# Antibody edits against a bacterial RNA-binding protein

The target, a bacterial RNA-binding protein (possibly a single domain of it): MARGPERIGDVLAQLTARRGFAGIRRAGVCEAAWREAAGELAARYSRVGMIRRGKLEVTVANSTLVQELSFQKPALLKALARLLPDERIQDLRFRVGAID

The starting antibody Fv, with heavy (H:) and light (L:) chains each numbered sequentially: VH: EVKLHQSGAELVNPGASVKISCKAPGYSFTSDPMEWVKQRPGHGLEWIGEIDPEDGKTNYNEKFKDKATFTADTSSNTAYMQLSSLTSDDSAVYYCAKLNTKYWGQGTTVTVSS VL: DIELTQSPSSMYASLGERVTITCKASQDIEKTLNWFQQKPGKSPKTLIYHASKLVDGVPSRFSGSGSGQDYSLIISSLEFEDMGIYYCLQYSEKQWTFGGGTKLELK

Computed backbone of the complex, before any changes:
Amino acid sequence: MARGPERIGDVLAQLTARRGFAGIRRAGVCEAAWREAAGELAARYSRVGMIRRGKLEVTVANSTLVQELSFQKPALLKALARLLPDERIQDLRFRVGAID
Amino acid sequence: EVKLHQSGAELVNPGASVKISCKAPGYSFTSDPMEWVKQRPGHGLEWIGEIDPEDGKTNYNEKFKDKATFTADTSSNTAYMQLSSLTSDDSAVYYCAKLNTKYWGQGTTVTVSS
Amino acid sequence: DIELTQSPSSMYASLGERVTITCKASQDIEKTLNWFQQKPGKSPKTLIYHASKLVDGVPSRFSGSGSGQDYSLIISSLEFEDMGIYYCLQYSEKQWTFGGGTKLELK
Repeated sequence: MARGPERIGDVLAQLTARRGFAGIRRAGVCEAAWREAAGELAARYSRVGMIRRGKLEVTVANSTLVQELSFQKPALLKALARLLPDERIQDLRFRVGAID
Repeated sequence: EVKLHQSGAELVNPGASVKISCKAPGYSFTSDPMEWVKQRPGHGLEWIGEIDPEDGKTNYNEKFKDKATFTADTSSNTAYMQLSSLTSDDSAVYYCAKLNTKYWGQGTTVTVSS
Repeated sequence: DIELTQSPSSMYASLGERVTITCKASQDIEKTLNWFQQKPGKSPKTLIYHASKLVDGVPSRFSGSGSGQDYSLIISSLEFEDMGIYYCLQYSEKQWTFGGGTKLELK
């Protein structure tokens, strides 16, 4: 009888989890951290993007929210450093764009 | 804390050009557009336009589109504004600023001799 | 372009007095308005964003209010260091525009 977890299904699950699941977890962790840092209302009207050159990119529904979040950058960056210590987020970049 | 540092005062002849620099910390330089603002005595503040240092895209106030040219050098964390075909109306203090935040440069006085 | 009309253009006020400076927009700007202070010989300093939100480090005697086309900057009790010129800025749409300024002098 098979004695280990070395079935084809287990190997495929591990490869899928390693390549995609880790990425999905990291993206979900960033989204949750952003929601906690910026608050529910701001998070509803924004979409976290990738970290590029030490900057977390955030798409925001309108220029008013860009202004409000930009003035809060010191507090937001402090919170993100606590919530995502391994991500090396040094700044935020806001762009106006479609949400949903 | 982010501080914007501008180049020194300029005394220039009519018809000449001048280039003003504005240096920012590396991480903040490409995070927000750099705005340029003109202040003449008795005329208040005028928005000249902006450059996004990340992709080089510019927006000019229509009044200044034939007067000002913006560039940015990410390797030196420095934005530039060139003013061309100078006249006495161009004599002013010019500011760089990150107007989506609270940071302003110290200003650069340009004096166009008559 | 959206025009901003500040009133008054200049004024004198006494220490401890409540000061109100107004900024009227040529159209509804939905609170997309900043207030700045410029002390003599200095660059401008941002006081208020989104019409009413105080920038960190700005004294609590400063406040902003308004909606639609009509906005105000309020100094609840004027202090000596509040002398200078005050500007509003709209960021509702490009091209961004400043008000003409209000010069505040102490009696």

Every structure and binding effect described here was predicted by computation, not measured.

(1) L:Thr32Ser, in CDR-L1, scored level with the starting design, which remained the current lead. Threonine had grazed target Thr64, and serine grazed target Thr64 and Glu68. Although a few contacts formed elsewhere, the lost methyl group seemed to matter little.

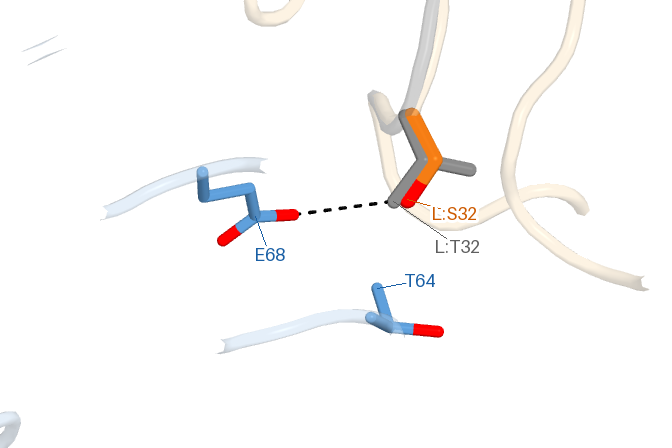
L:Thr32Ser beside target Thr64 and Glu68, with the old side chain gray, the new one orange and target residues blue. Here and below, any dashes link polar atoms that lie close in one sampled model; only those that persist from model to model count as bonds in the text.

(2) H:Asn100Pro scored below the current lead and was dropped. The CDR-H3 asparagine had lightly touched Val66, Gln67, Ser70 and Phe71 on the target's helix, whereas the variant had no reliable pose. Proline restricts the backbone and donates no hydrogen bonds, either of which may have unsettled the loop.

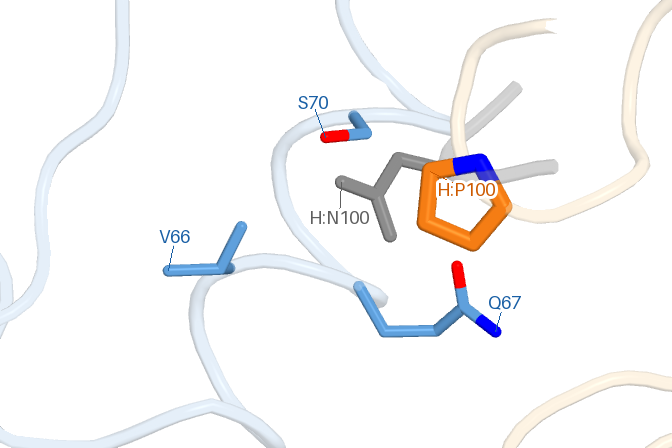
H:Asn100Pro near target Val66, Gln67 and Ser70.

(3) With H:Asp32Tyr, the design scored far below the current lead and was discarded. This CDR-H1 aspartate had formed a salt bridge with target Lys73. Tyrosine removed the charge and added a large ring, perhaps too large for the site, and the complex could not be modelled with confidence.

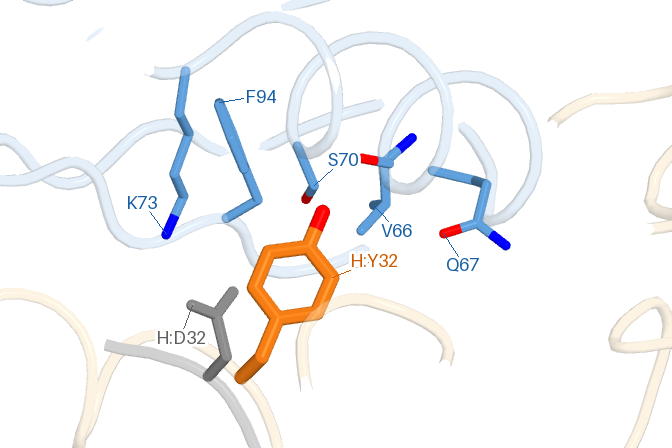
H:Asp32Tyr overlaid on the earlier pose, with target Val66, Gln67, Ser70, Lys73 and Phe94.

(4) H:Tyr27Trp scored about even with the current lead and was not kept. The CDR-H1 tyrosine had rested against Gln90 in a target loop. Tryptophan kept that contact and reached target Asp91, so the larger ring fitted without evident benefit.

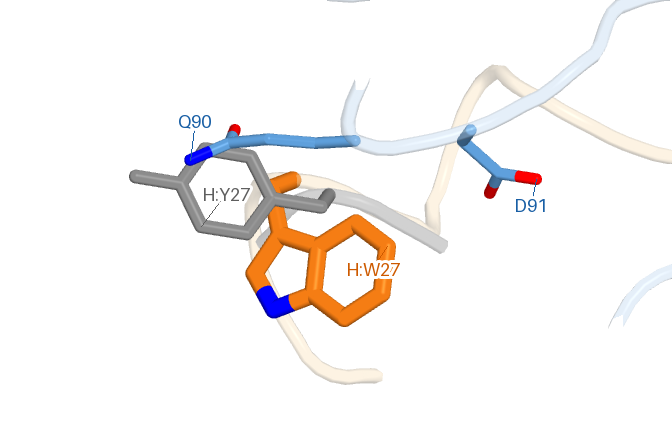
H:Tyr27Trp beside target Gln90 and Asp91.

(5) H:Thr30Asp and H:Ser31Trp together scored far below the current lead, and both were dropped. In CDR-H1, threonine had hydrogen-bonded to target Lys55 and, through backbone, to target Arg93, while serine had bonded to target Asp91. The variant gave no dependable pose. These strand residues may have needed small hydroxyl-bearing partners, but neither edit could be blamed alone.

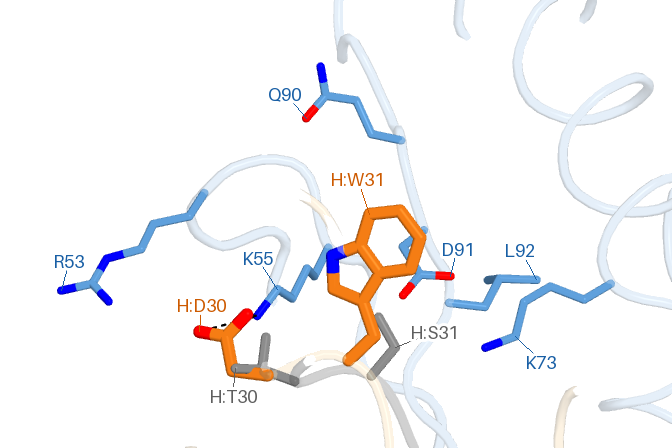
H:Thr30Asp and H:Ser31Trp with target Arg53, Lys55, Lys73, Gln90, Asp91 and Leu92.

(6) H:Thr101Asn, in CDR-H3, scored on a par with the current lead, which stayed in place. Threonine had brushed target Ser70 and Phe71; asparagine did likewise and also brushed target Lys73. One modest polar residue apparently substituted for another.

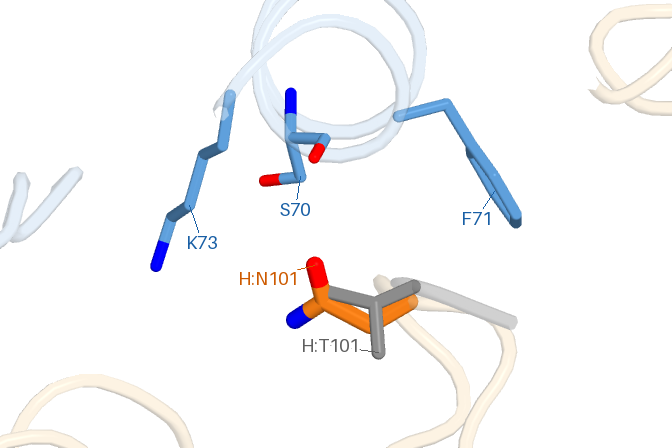
H:Thr101Asn near target Ser70, Phe71 and Lys73.

(7) L:Val55Asn scored above the starting design and became the current lead. Both residues at this CDR-L2 position lay against target Phe71, so the local contact did not explain the gain. Elsewhere, H:Ser31 gained a hydrogen bond to target Lys55, H:Glu54 a salt bridge to target Arg93, and H:Leu99 packing against target Ser70, while H:Asp55 lost its bridge to target Arg95. The whole Fv may have settled slightly differently.

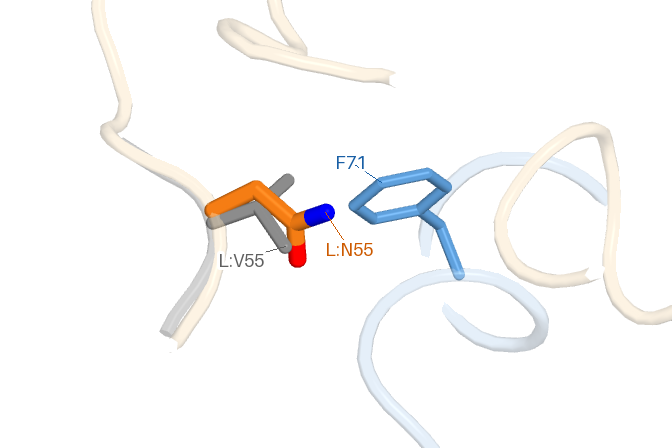
L:Val55Asn beside target Phe71, with the old binder overlaid on the new pose.

(8) The design carrying H:Thr101Ser scored far below the current lead and was set aside. Threonine had only skimmed target Phe71, yet serine left no trustworthy pose. So faint a contact could not account for this. Since asparagine had been tolerated, CDR-H3 may have needed more than serine's volume to hold its shape.

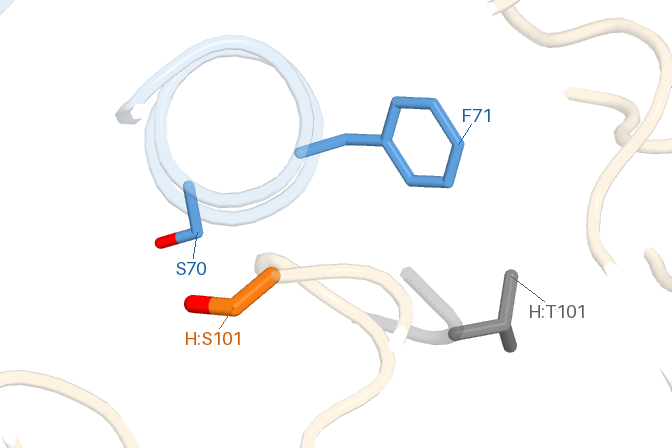
H:Thr101Ser overlaid on the earlier pose, near target Ser70 and Phe71.

(9) H:Ser31Gly combined with H:Tyr103Arg scored far below the current lead; neither was retained. Serine had hydrogen-bonded to target Lys55 and Asp91, while the CDR-H3 tyrosine had just reached target Pro74. The resulting pose was uncertain. Losing the hydroxyl was a plausible cause, but so was replacing an aromatic ring with a charge.

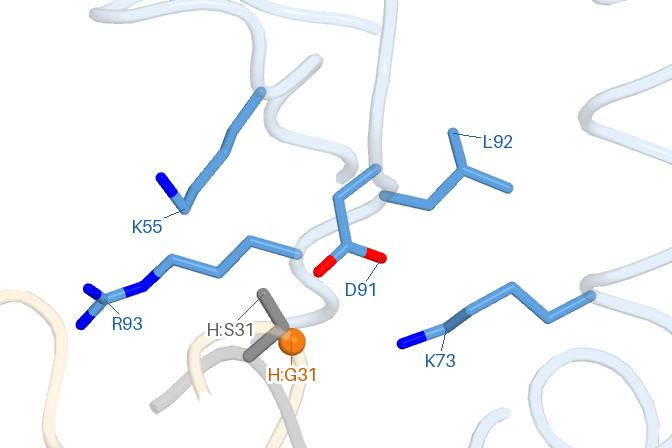
H:Ser31Gly with target Lys55, Lys73, Asp91, Leu92 and Arg93.

(10) H:Lys102Leu scored far below the current lead and was rejected. The CDR-H3 lysine had lain against target Phe71 and Pro74, and no convincing pose emerged with leucine. Although those partners were nonpolar, a shorter, branched hydrocarbon apparently could not replace lysine's flexible chain and charged tip.

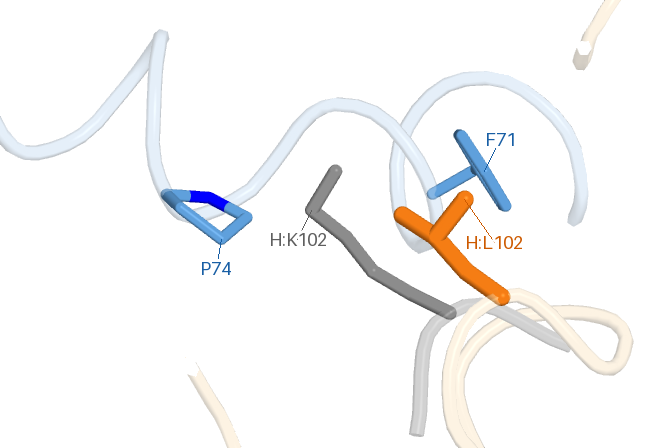
H:Lys102Leu overlaid on the earlier pose, beside target Phe71 and Pro74.

(11) On its own, H:Ser31Leu scored far below the current lead and was abandoned. Leucine's side chain could not reproduce serine's hydrogen bonds to target Lys55 and Asp91, and the Fv could not be placed reliably. Together with the tryptophan and glycine variants, this suggested a need for a small polar group between the two charges.

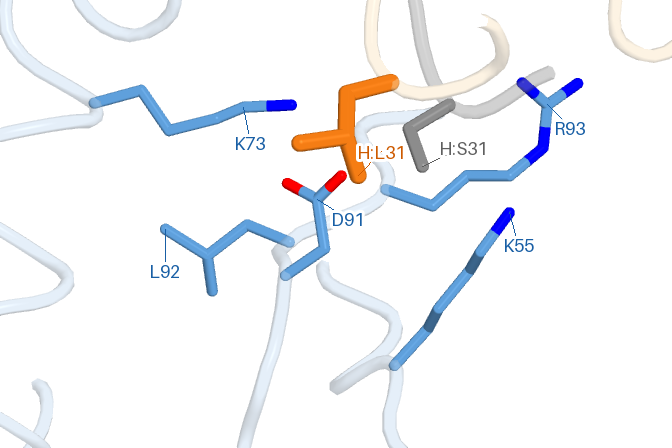
H:Ser31Leu with target Lys55, Lys73, Asp91, Leu92 and Arg93.

(12) The pair L:Glu30Gly and L:Tyr91Leu scored above the current lead and replaced it. L:30, in CDR-L1, made no lasting target contact before or after. In CDR-L3, tyrosine had spread across target Thr64, Gln67 and Glu68, whereas leucine packed against Gln67 and added a backbone hydrogen bond to it. H:Asn100 gained a hydrogen bond to target Ser70 but stopped packing against target Phe71. H:Asp32 lost both its bridge to target Lys73 and its unfavorable proximity to target Asp91. The smaller leucine may have eased the fit, though the edits' contributions were not separated.

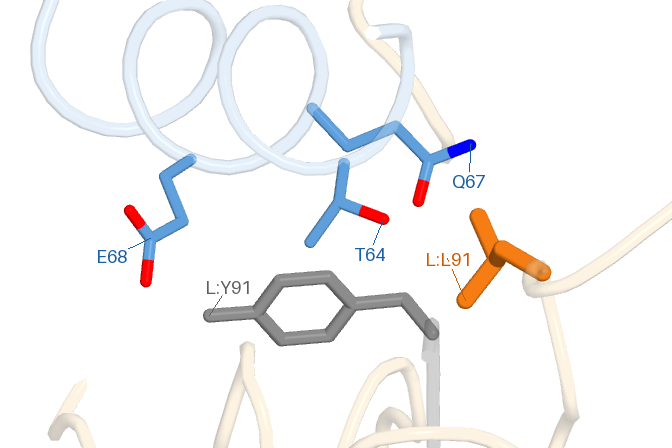
L:Tyr91Leu beside target Thr64, Gln67 and Glu68.

(13) L:Thr32Ser with L:Leu91Phe scored below the current lead, so neither was carried forward. Serine hydrogen-bonded to target Thr64, which threonine had only grazed. Phenylalanine packed against target Thr64 and Gln67 but lacked leucine's backbone bond, and L:His50 stopped packing against target Glu68. As the serine edit had earlier been neutral alone, the ring was the likelier cause.

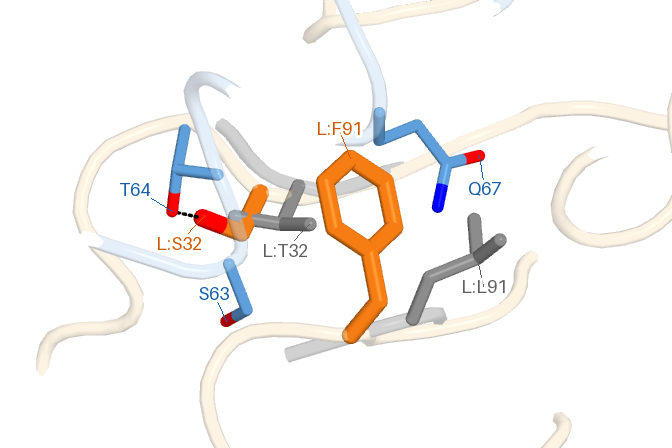
L:Leu91Phe and L:Thr32Ser near target Ser63, Thr64 and Gln67.

(14) H:Asp52Tyr scored much the same as the current lead and was not adopted. The CDR-H2 aspartate's salt bridge to target Arg93 vanished, and tyrosine found no stable partner. H:Thr30 and H:Glu54 also lost contacts with Arg93, and H:Asn100 lost its bond to target Ser70. Salt bridges from H:Glu54 to target Lys55 and from H:Asp32 to target Lys73 may have compensated, although H:Asp32 again approached target Asp91.

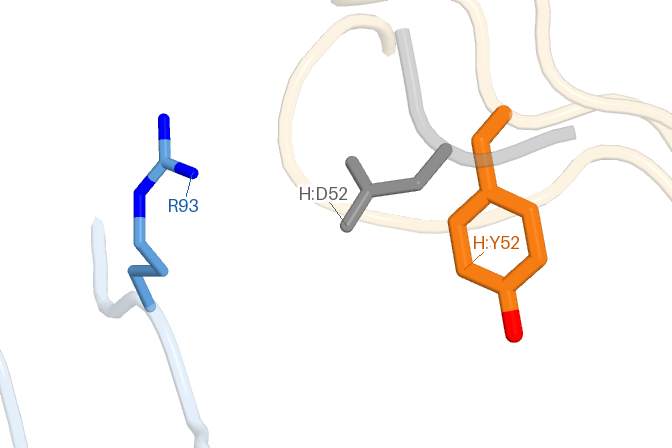
H:Asp52Tyr near target Arg93.

(15) Scoring above the current lead, H:Leu99Gly took its place. The CDR-H3 leucine had packed against target Ser70 and Lys73, while glycine only skimmed target Ser70 and Phe71, and H:Ser31 now pressed against target Lys55. Removing the side chain may have relieved crowding or freed the loop's backbone.

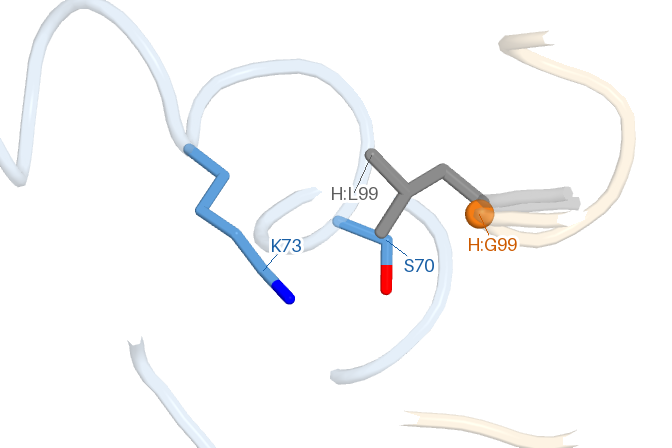
H:Leu99Gly beside target Ser70 and Lys73.

(16) Made together, H:Thr101Tyr and L:Asn55Trp scored far below the current lead and were discarded. Tyrosine lost threonine's slight touch on target Phe71, while tryptophan packed against that ring as asparagine had. H:Lys102 shifted its hydrogen bond from the backbone of target Phe71 to that of Ser70 and left target Pro74, and L:Tyr49 came away from target Glu68. Despite gains by H:Asp32 and H:Asn100, one or both new rings probably disturbed the fit around the helix.

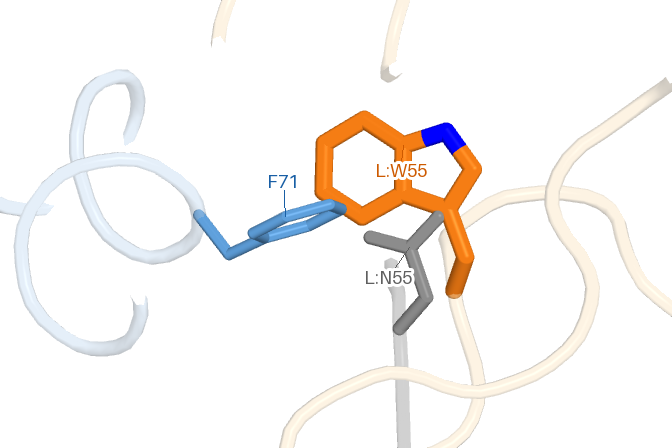
L:Asn55Trp beside target Phe71.

(17) H:Ser28Thr paired with L:Thr32Ser scored above the current lead, and both edits were kept. In CDR-H1, threonine hydrogen-bonded to target Asp91, which serine had scarcely reached, and H:Tyr27 gained a backbone bond to target Lys55. L:32 bonded to target Thr64 both before and after. The new bonds pointed to the heavy-chain edit, though it was never tested alone.

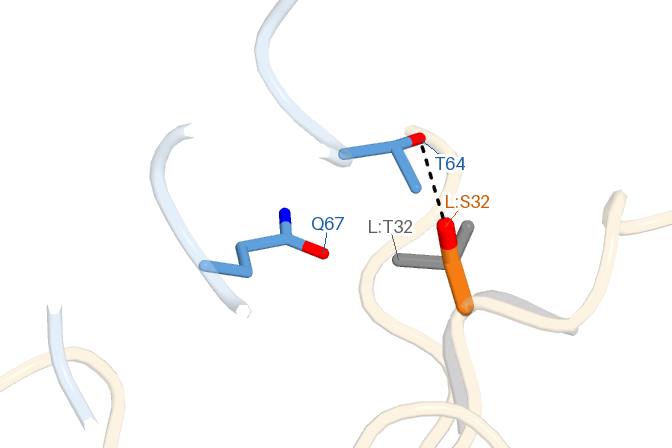
L:Thr32Ser beside target Thr64 and Gln67.

This last design was the best overall, scoring far above the start with a confidently predicted interface. It carried H:Ser28Thr, H:Leu99Gly, L:Glu30Gly, L:Thr32Ser, L:Val55Asn and L:Tyr91Leu.

Its sequence: VH: EVKLHQSGAELVNPGASVKISCKAPGYTFTSDPMEWVKQRPGHGLEWIGEIDPEDGKTNYNEKFKDKATFTADTSSNTAYMQLSSLTSDDSAVYYCAKGNTKYWGQGTTVTVSS VL: DIELTQSPSSMYASLGERVTITCKASQDIGKSLNWFQQKPGKSPKTLIYHASKLNDGVPSRFSGSGSGQDYSLIISSLEFEDMGIYYCLQLSEKQWTFGGGTKLELK

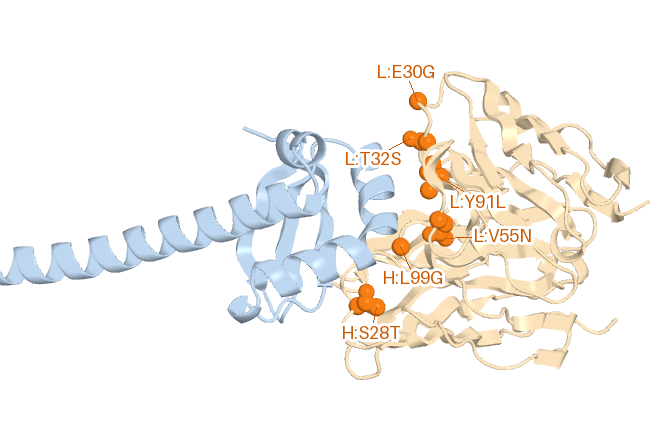
The final complex, with the target pale blue, the binder pale orange and side chains differing from the start as orange spheres.

On the target's strands, the predictions favored small hydroxyl-bearing partners: H:Thr28, H:Thr30 and especially H:Ser31 supplied hydrogen bonds to target Lys55 and Asp91. The salt bridge from H:Asp52 to target Arg93 persisted but appeared replaceable.

On the helix, they favored enclosing target Phe71 with H:Lys102, L:Asn55 and the framework residues L:Thr46 and L:Tyr49. Target Glu68 paired with L:His50 and L:Lys53, Thr64 with a hydroxyl at L:32, and Ser70 with the amide of H:Asn100. Beside target Gln67, designs with leucine at L:91 fared better than those with a ring, and near target Ser70, glycine was preferred to leucine at H:99.

The predictions argued against replacing H:Ser31, and against tyrosine at H:32, proline at H:100, serine at H:101, leucine at H:102, and large rings at H:101 and L:55 together. Overall, they favored compact side chains and well-placed hydrogen bonds over added bulk.